Designing a minibinder against a Streptomyces GntR family protein

The target is a regulatory GntR family protein from an unclassified Streptomyces, possibly a single domain of it: MTRGGVRPVSATDLSNTGHVLLTRIARGDHFFGSALPLPADLAAELRVPEICVRSALDRLHDLGVLDRDAGHRLVVASRERWKVRHAEPGPGAVAAARQLRGEIRDGVHRVGHPLPPGRDLVRLLGLSPRDVRRALRDLAAEGLLALPVKGNAIVISSHPTPVPPAELLNPGMDGASC

The starting binder has 74 residues: FYLSFLEGYEDLTPEERDEAYSDLIQEAAEYGENMLANMVPYMTPEQREHFIAAAEKLPDEELRERFLAILRAA

Here is the predicted structure of the unmutated complex.
């Protein structure tokens, strides 16, 4: 019997932005103990309102994914403290993400334009809705998609946006105006 | 985003429709009631009735009551 450090909470209270950020952290885009980019920088990268990012970060802190250091910066906490589980994607989600990533790279889905509705993606890909939703969240974590509350996913870049080094983002910003 | 998996729903059989709503309710149960609450302002009355029917099938009574409260409070 495994005594894992992950304890699912029956209600995790994450927005789509929260799930995207959790996915980035779980994939290693931000290392344990490292500071996250400023909320304004994350909002610009993810193309969501800054208030959505701040809300998501507060929730991730409450769920033990993030911690505050002595300077009140949010840093990635040890996985043992996480109150939410981030499962690995299933093979369907991996396949959907790979196909859509290639289609976006090749210009089948143009920057600034919506993808087909989720229902149509499910039928086109022949995969479960949960696999398709997971793929879309993974692509959003890579910086390829915005996931609005209402409406289809929107292509925001044809290439994955690399995560800038934390040193570049933190000390050189305009005093973190938020 | 989530509701886009339900749009154009007239093309689905009633069985496929019921499964789509159940799937979203089950995902909300896993990820948190705020996923559901954030969708409520964007639901049509028809969509809300389908969400209520799906939530009534949740086996966990406490979660079922909380989800129904969210869906009926709008």
């Amino acid at each position: 019997m495994t005594r894992g450090g992950v304890r699912p909470v029956s209600a995790t209270d994450l927005s789509n932005t929260g799930h995207v950020l959790l996915t980035r952290i779980a994939r290693g885009d931000h290392f344990f103990g490292s500071a996250l980019p400023l909320p304004a920088d994350l909002a610009a990268e993810l193309r969501v309102p800054e208030i959505c990012v701040r809300s998501a970060l507060d929730r991730l802190h409450d769920l033990g994914v993030l911690d505050r250091d002595a300077g009140h910066r949010l840093v990635v906490a040890s996985r043992e403290r996480w109150k939410v589980r981030h499962a690995e994607p299933g093979p369907g989600a991996v396949a959907a993400a790979r196909q859509l990533r290639g289609e976006i790279r090749d210009g089948v889905h143009r920057v600034g334009h919506p993808l087909p509705p989720g229902r149509d993606l499910v039928r086109l890909l022949g995969l479960s809705p949960r696999d398709v939703r997971r793929a879309l969240r993974d692509l959003a974590a890579e910086g390829l998609l915005a996931l609005p509350v209402k409406g289809n996913a929107i292509v925001i870049s044809s290439h994955p946006t690399p995560v800038p080094p934390a040193e570049l983002l933190n000390p050189g910003m305009d005093g973190a105006s938020c | 985003f989530y509701l886009s998996f339900l749009e154009g729903y007239e093309d689905l059989t009633p069985e496929e429709r019921d499964e789509a709503y159940s799937d979203l309710i089950q995902e909300a149960a896993e990820y948190g009631e705020n996923m559901l609450a954030n969708m409520v302002p964007y639901m049509t009355p028809e969509q809300r009735e389908h969400f209520i029917a799906a939530a009534e099938k949740l086996p966990d009574e406490e979660l079922r009551e909380r989800f129904l409260a969210i869906l009926r409070a709008a």

The site on the target combines an arginine-rich helical face (Arg119, Arg130, Arg133, Arg137), a hydrophobic patch around Val122, Leu136 and Leu147, the neighboring loop through Gly151, and a polar stretch from Asp13 to His19. All structures and binding effects here are model predictions, and experiments might disagree. Each round mutates the template, meaning the best design so far.

What happens when the binder takes serine 4 to asparagine and glutamate 7 to arginine? Ser4 makes backbone hydrogen bonds with target Gly118 and Arg119, and Glu7 has a backbone bond to Arg119. The result is a large predicted loss, with no reliable placement of the binder. A positive charge beside Arg119 may be repelled, though either mutation could be responsible.

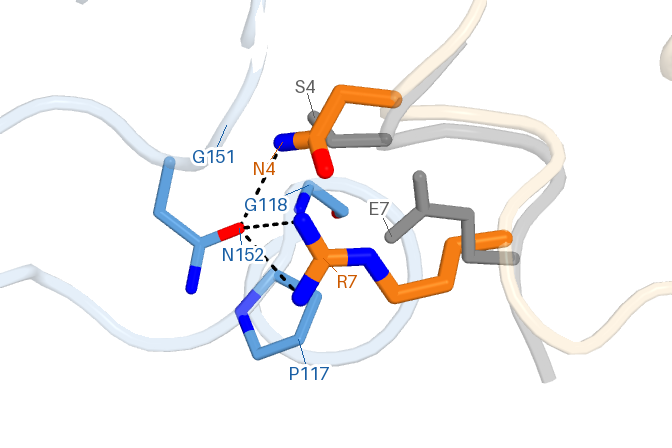
Serine 4 to asparagine and glutamate 7 to arginine near target Pro117 and Gly118, with old side chains gray, new ones orange and target residues blue. Each close-up shows one of several predicted models, with close polar atoms joined by dashes; the discussion ignores those that don't recur across predictions.

How about asparagine 38 to glutamate with tyrosine 42 to phenylalanine? Asn38 only grazes target Ser15, while Tyr42 rests on Val149 and Lys150. Computed binding goes up, and this becomes the template. Phe42 keeps the same partners, while Glu38 lies against Ser15 and Cys52 and hydrogen-bonds to Thr17 and the backbone of Asn16 and Thr17. The longer carboxylate probably reaches donors that asparagine cannot.

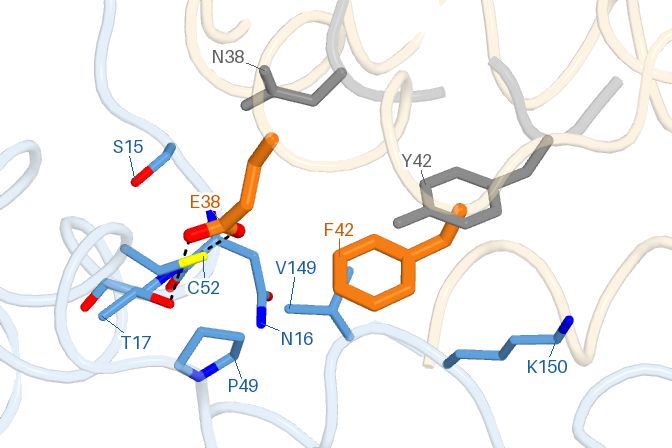
Asparagine 38 to glutamate and tyrosine 42 to phenylalanine, with target Ser15, Thr17, Cys52 and Val149.

What follows from phenylalanine 1 to serine, glutamate 7 to phenylalanine and tyrosine 9 to aspartate? Phe1 sits among target Asn16, Arg133, Leu136, Arg137 and Leu147, its backbone bonded to the Pro148 to Gly151 loop. Glu7 is now peripheral, and Tyr9 contacts Pro117 and Asp120. Computed binding falls sharply, and the pose is uncertain. Serine plausibly leaves the ring's pocket empty.

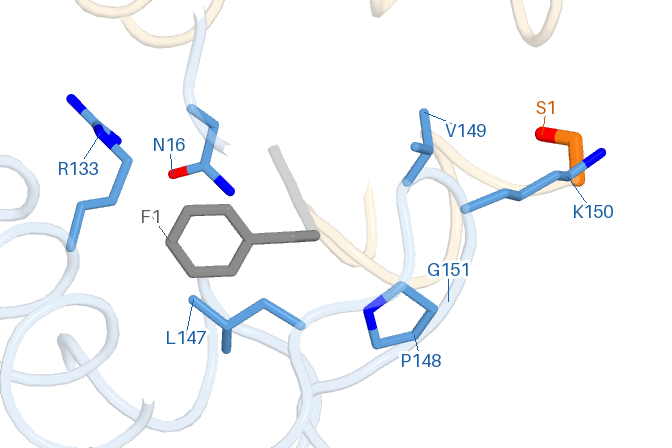
Phenylalanine 1 to serine, overlaid on the template's pose, near target Asn16, Arg133 and Leu147.

Do glutamine 26 to glutamate and leucine 63 to isoleucine matter? Gln26 brushes target Arg130, and Leu63 has no lasting contact. They bring a predicted gain, and both carry forward. Ile63 meets target Val9, Glu26 still only brushes Arg130, and the binder's Met35 settles on Ser15 and Asn16. Extra negative charge may suit the arginines, but neither mutation is tested alone.

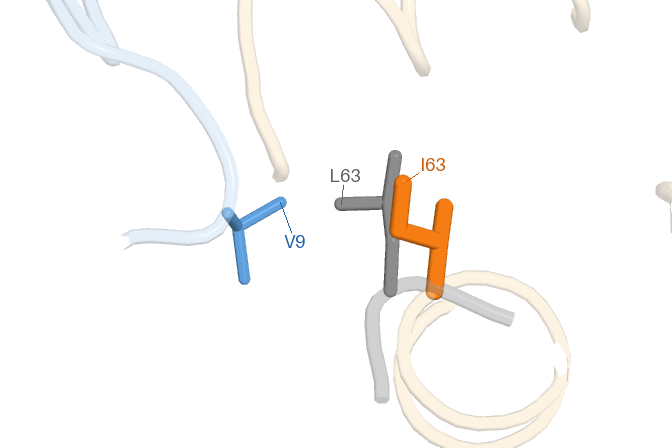
Leucine 63 to isoleucine beside target Val9.

And phenylalanine 1 to arginine with glutamate 30 to arginine? Phe1 fills its pocket by target Leu136 and Leu147, and Glu30 forms a salt bridge with Arg130. The predicted loss is large, with no dependable pose. Both mutations put positive charge beside target arginines, which likely repel it.

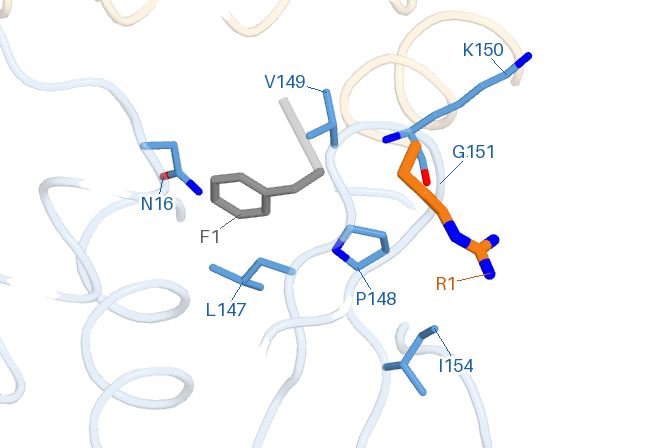
Phenylalanine 1 to arginine, overlaid on the template's pose, near target Asn16, Leu147 and Val149.

What of alanine 29 to glycine and glutamate 30 to serine? Ala29 hardly reaches target Val9, and Glu30 pairs with Arg130. Computed binding drops steeply. Ser30 still hydrogen-bonds to Arg130, but without the charge attraction, and Gly29 has no stable contact. Glycine may also loosen the binder's second helix, which presents its acidic residues.

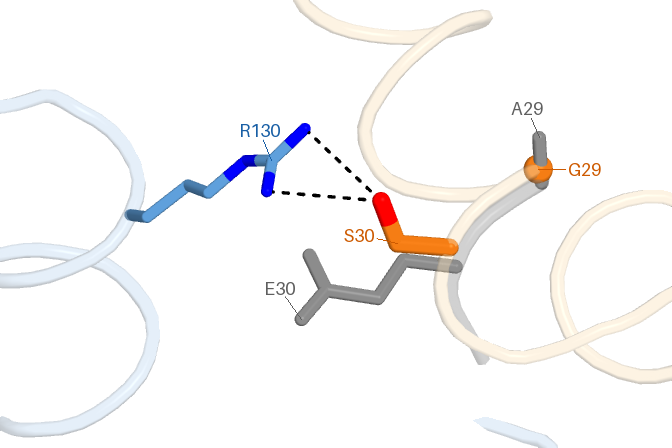
Alanine 29 to glycine and glutamate 30 to serine, with target Arg130.

Where do phenylalanine 5 to arginine, tyrosine 31 to asparagine and glutamate 38 to methionine lead? Phe5 nestles among target Gly118, Val122, Val132, Arg133 and Leu136. Tyr31 contacts Asp13, His19 and Arg137, and Glu38 bonds with Ser15, Asn16 and Thr17. They lead to a large predicted loss and an unresolved pose. Charge in a greasy pocket, a missing ring and a missing carboxylate could each contribute.

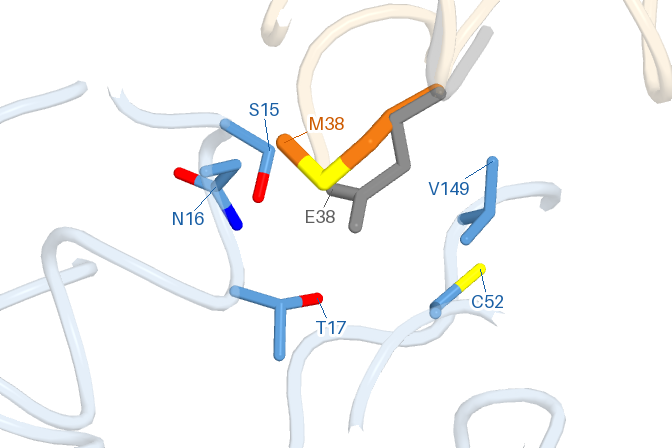
Glutamate 38 to methionine, overlaid on the template's pose, near target Ser15, Asn16 and Thr17.

How does the binder fare with phenylalanine 1 to valine, phenylalanine 5 to proline and tyrosine 9 to aspartate? Both phenylalanines touch target Arg133 and Leu136, and Tyr9 lies on Pro116, Pro117 and Asp120. Computed binding goes far down. Val1 keeps the backbone bonds and Leu147, and Pro5 keeps Gly118, but neither reaches Arg133 or Leu136, and Asp9 has no steady partner. Backbone pairing apparently cannot make up for the missing bulk.

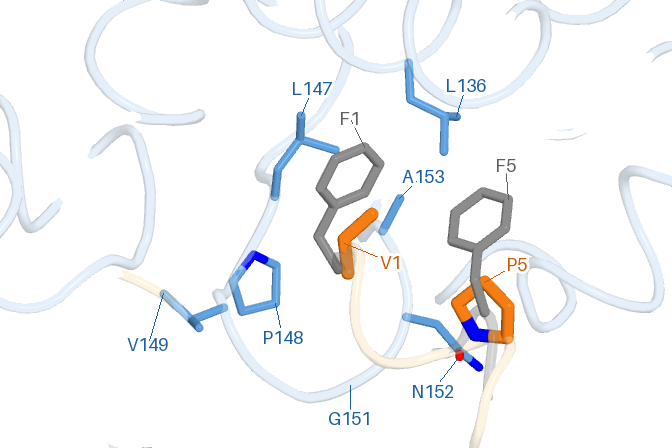
Phenylalanine 1 to valine and phenylalanine 5 to proline, with target Leu136, Leu147 and Pro148.

What comes of tyrosine 31 to glutamate and asparagine 34 to lysine? Tyr31 leans on target His19 and hydrogen-bonds to Arg137, while Asn34 bonds with both the side chain and backbone of Asp13. A large predicted loss follows. Glu31 gains a salt bridge with Arg137 but leaves His19, Lys34 loses its hold, and both binder phenylalanines shed contacts. A close fit here seems worth more than a new charge pair.

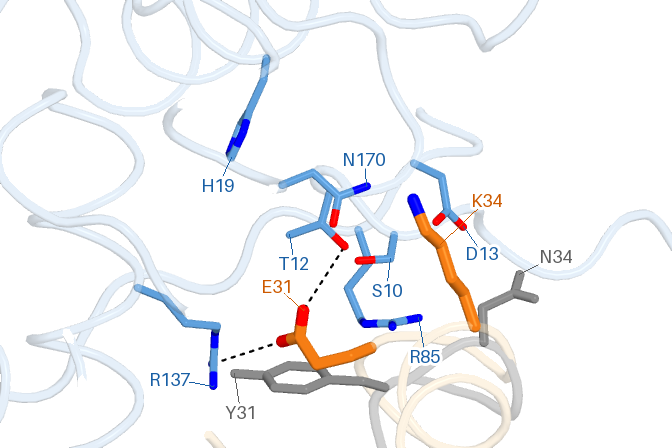
Tyrosine 31 to glutamate and asparagine 34 to lysine, with target Asp13, His19 and Arg137.

Now, what about leucine 3 to asparagine and methionine 35 to serine? Leu3 skims target Val149, and Met35 covers Ser15 and Asn16. Computed binding declines heavily. Asn3 finds a hydrogen bond to the backbone of Gly151, but Ser35 is scarcely in contact. Replacing hydrophobic side chains may cost packing at the interface or within the binder.

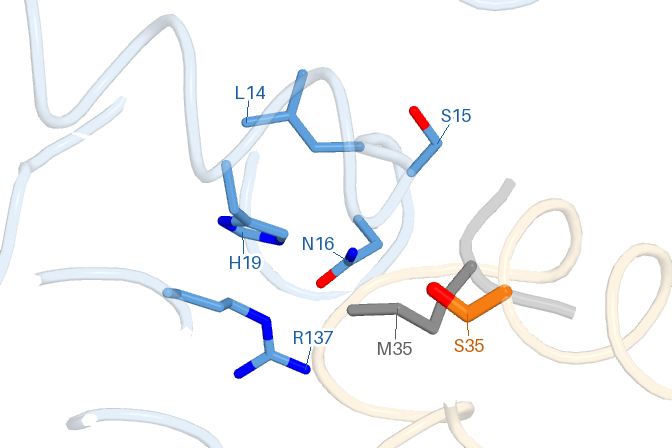
Methionine 35 to serine near target Leu14, Ser15 and Asn16.

What do leucine 24 to valine and glutamate 38 to lysine do? Leu24 presses on target Arg133, and Glu38 bonds with Ser15 through Thr17. The pair gives a large predicted loss, and the binder shifts. Val24 nearly loses Arg133, and Lys38 retains only Val149. Lysine cannot accept hydrogen bonds as glutamate does, which probably compounds the lost packing.

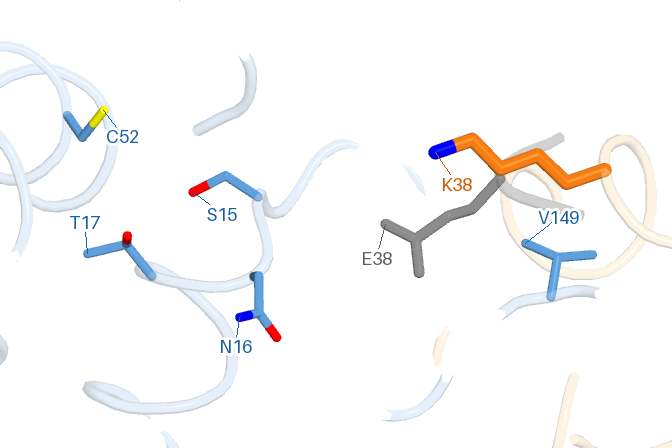
Glutamate 38 to lysine near target Ser15, Thr17 and Val149.

What is the effect of glutamate 10 to aspartate and glutamate 33 to lysine? Glu10 has no regular partner, and Glu33 has a backbone bond to target Asp13, close to its like charge. Computed binding is essentially unchanged, so the template stays. Asp10 forms a salt bridge with Arg123, and Lys33 forms one with Asp13. Perhaps water competes well enough for these charges that pairing them adds little.

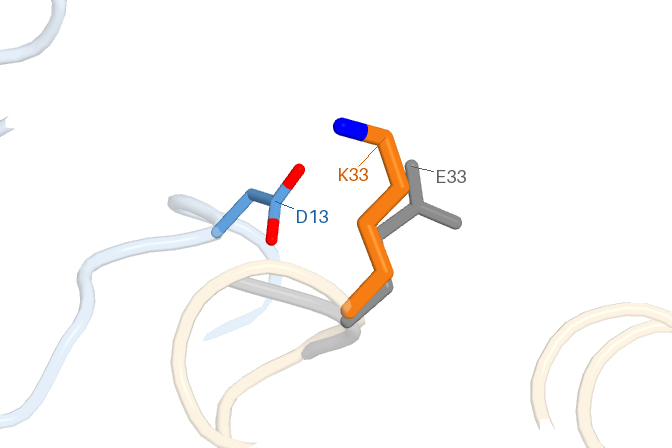
Glutamate 33 to lysine beside target Asp13.

How do glutamate 7 to tryptophan and glycine 32 to histidine play out? Glu7 lightly touches the target around Pro117, and Gly32 does so around Asp13. The prediction is a large loss. Trp7 rests on Pro117 and His32 bonds with His19 and Arg137, yet the binder's Tyr31 loses its backbone bond to Asp13. The turn after the second helix may need glycine's flexibility.

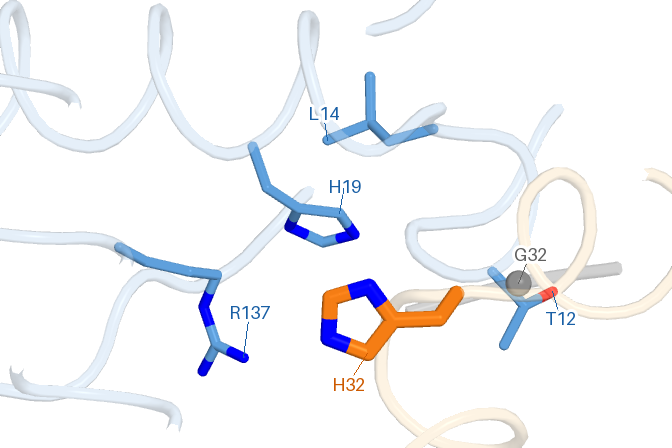
Glycine 32 to histidine near target His19 and Arg137, with the old binder overlaid on the new pose.

What happens with aspartate 23 to glutamine and arginine 66 to glutamate? Asp23 sits on target Pro129 and pairs with Arg133, while Arg66 makes no sustained contact. Computed binding goes down. Gln23 only grazes Pro129, and Glu66 stays off the target. The missing salt bridge is a likely cause, though Arg66 could matter to the fold.

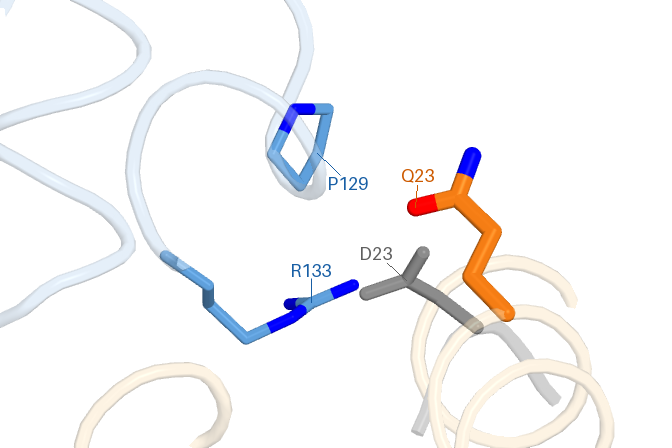
Aspartate 23 to glutamine near target Pro129 and Arg133.

And tyrosine 2 to phenylalanine with glutamate 38 to asparagine? Tyr2 lies against target Asn16 and Arg133, and Glu38 bonds with Ser15 through Thr17. This is a large predicted loss. Phe2 keeps Arg133 alone, and Asn38 makes only glancing contact, much as it did at the start. That again suggests position 38 needs glutamate's reach and charge.

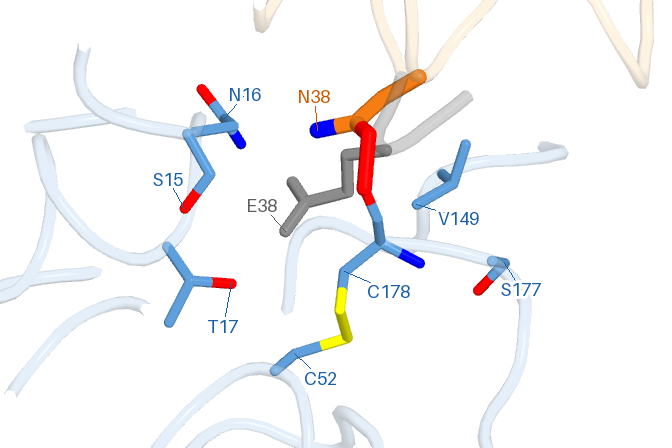
Glutamate 38 to asparagine near target Ser15, Asn16 and Thr17.

What results from tyrosine 2 to glutamine, tyrosine 9 to glutamate and tyrosine 31 to histidine? Tyr2 touches target Asn16 and Arg133, Tyr9 touches Pro116, Pro117 and Asp120, and Tyr31 touches Asp13, His19 and Arg137. Computed binding rises, and all three mutations enter the template. Gln2 and Glu9 make little or no contact, so those tyrosines look dispensable, and losing Tyr9 contacts is a weak explanation for earlier losses. His31 gives up Arg137 but stays on His19, hydrogen-bonds to it, and adds a backbone bond with Leu14. A smaller polar ring may fit better, though the credit cannot be divided.

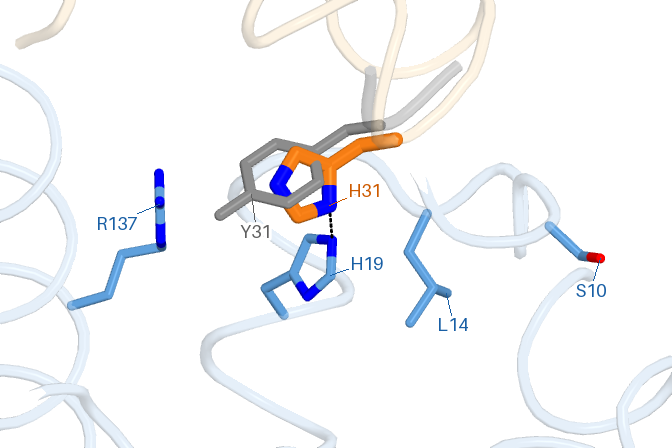
Tyrosine 31 to histidine near target Leu14, His19 and Arg137.

Where do glutamate 27 to glutamine and glutamate 38 to tyrosine take us? Glu27 forms salt bridges with target Arg133 and Arg137, and Glu38 bonds with Ser15 and Thr17. Computed binding plunges, leaving no trustworthy pose. Removing both carboxylates probably weakens separate anchors at once.

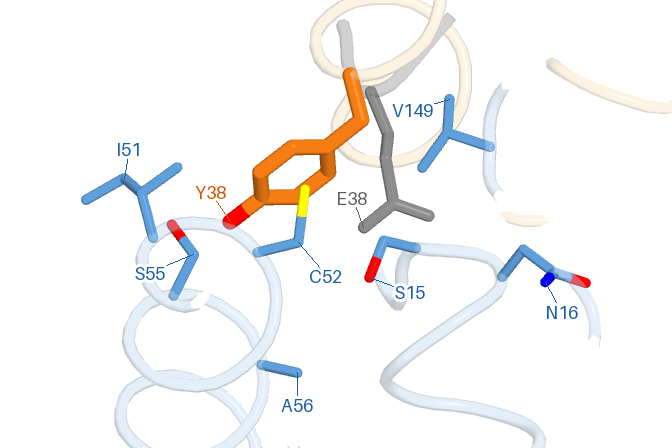
Glutamate 38 to tyrosine, overlaid on the template's pose, near target Ser15, Cys52 and Val149.

What about glutamate 7 to phenylalanine, leucine 12 to tryptophan and glutamate 38 to phenylalanine? Glu7 contacts target Pro117 and Arg119, Leu12 rests on Arg119, and Glu38 bonds with Ser15 and Thr17. The outcome is a predicted loss. Phe7 stays on Pro117, Trp12 stays on Arg119, and Phe38 lies against Ser15 and Ser55. The added packing seems not to repay the lost hydrogen bonds.

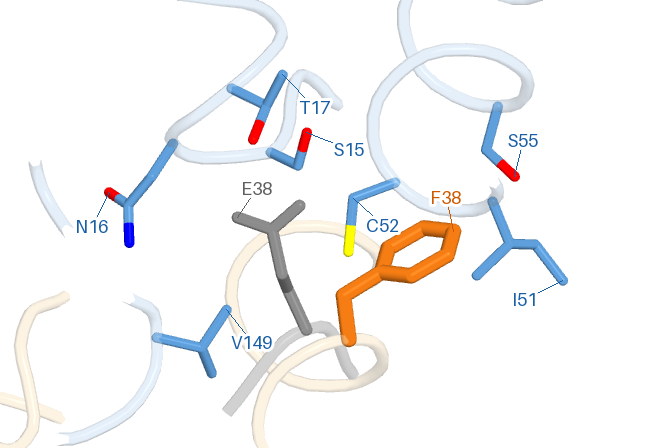
Glutamate 38 to phenylalanine near target Ser15, Cys52 and Ser55.

The best design is therefore the template carrying Gln2, Glu9, Glu26, His31, Glu38, Phe42 and Ile63. It shows a large predicted gain over the start, with a confidently modelled interface in which Glu26 now pairs with target Arg130.

Its sequence is: FQLSFLEGEEDLTPEERDEAYSDLIEEAAEHGENMLAEMVPFMTPEQREHFIAAAEKLPDEEIRERFLAILRAA

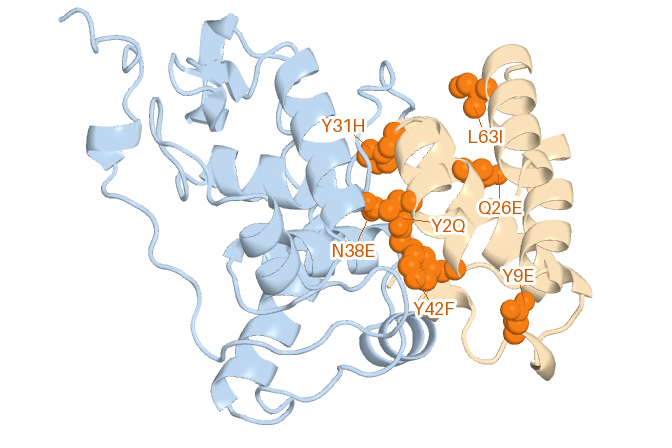
The whole final complex, with the target pale blue, the binder pale orange and side chains that differ from the start as orange spheres.

So what does this target want? Every round combines mutations, so preferences at single positions are inferences. The predictions favor phenylalanines at binder positions 1 and 5, filling the hydrophobic patch around target Leu136, with leucine 24 against Arg133. They favor acidic side chains at binder positions 23, 26, 27 and 30, facing Arg130, Arg133 and Arg137. Along the target's polar stretch, they favor histidine 31 against His19, asparagine 34 bonded to Asp13, methionine 35 on Ser15 and, most consistently, glutamate 38 at Ser15 and Thr17. Binder position 42 keeps an aromatic ring on Val149 and Lys150, while positions 2 and 9 do not need one.

The predictions argue against positive charge facing the arginines, shrinking the hydrophobic anchors, replacing Glu38, and adding glycine to the binder's second helix or removing it from the following turn. Extra salt bridges or bulky rings at the edges bring no computed benefit in the combinations tried.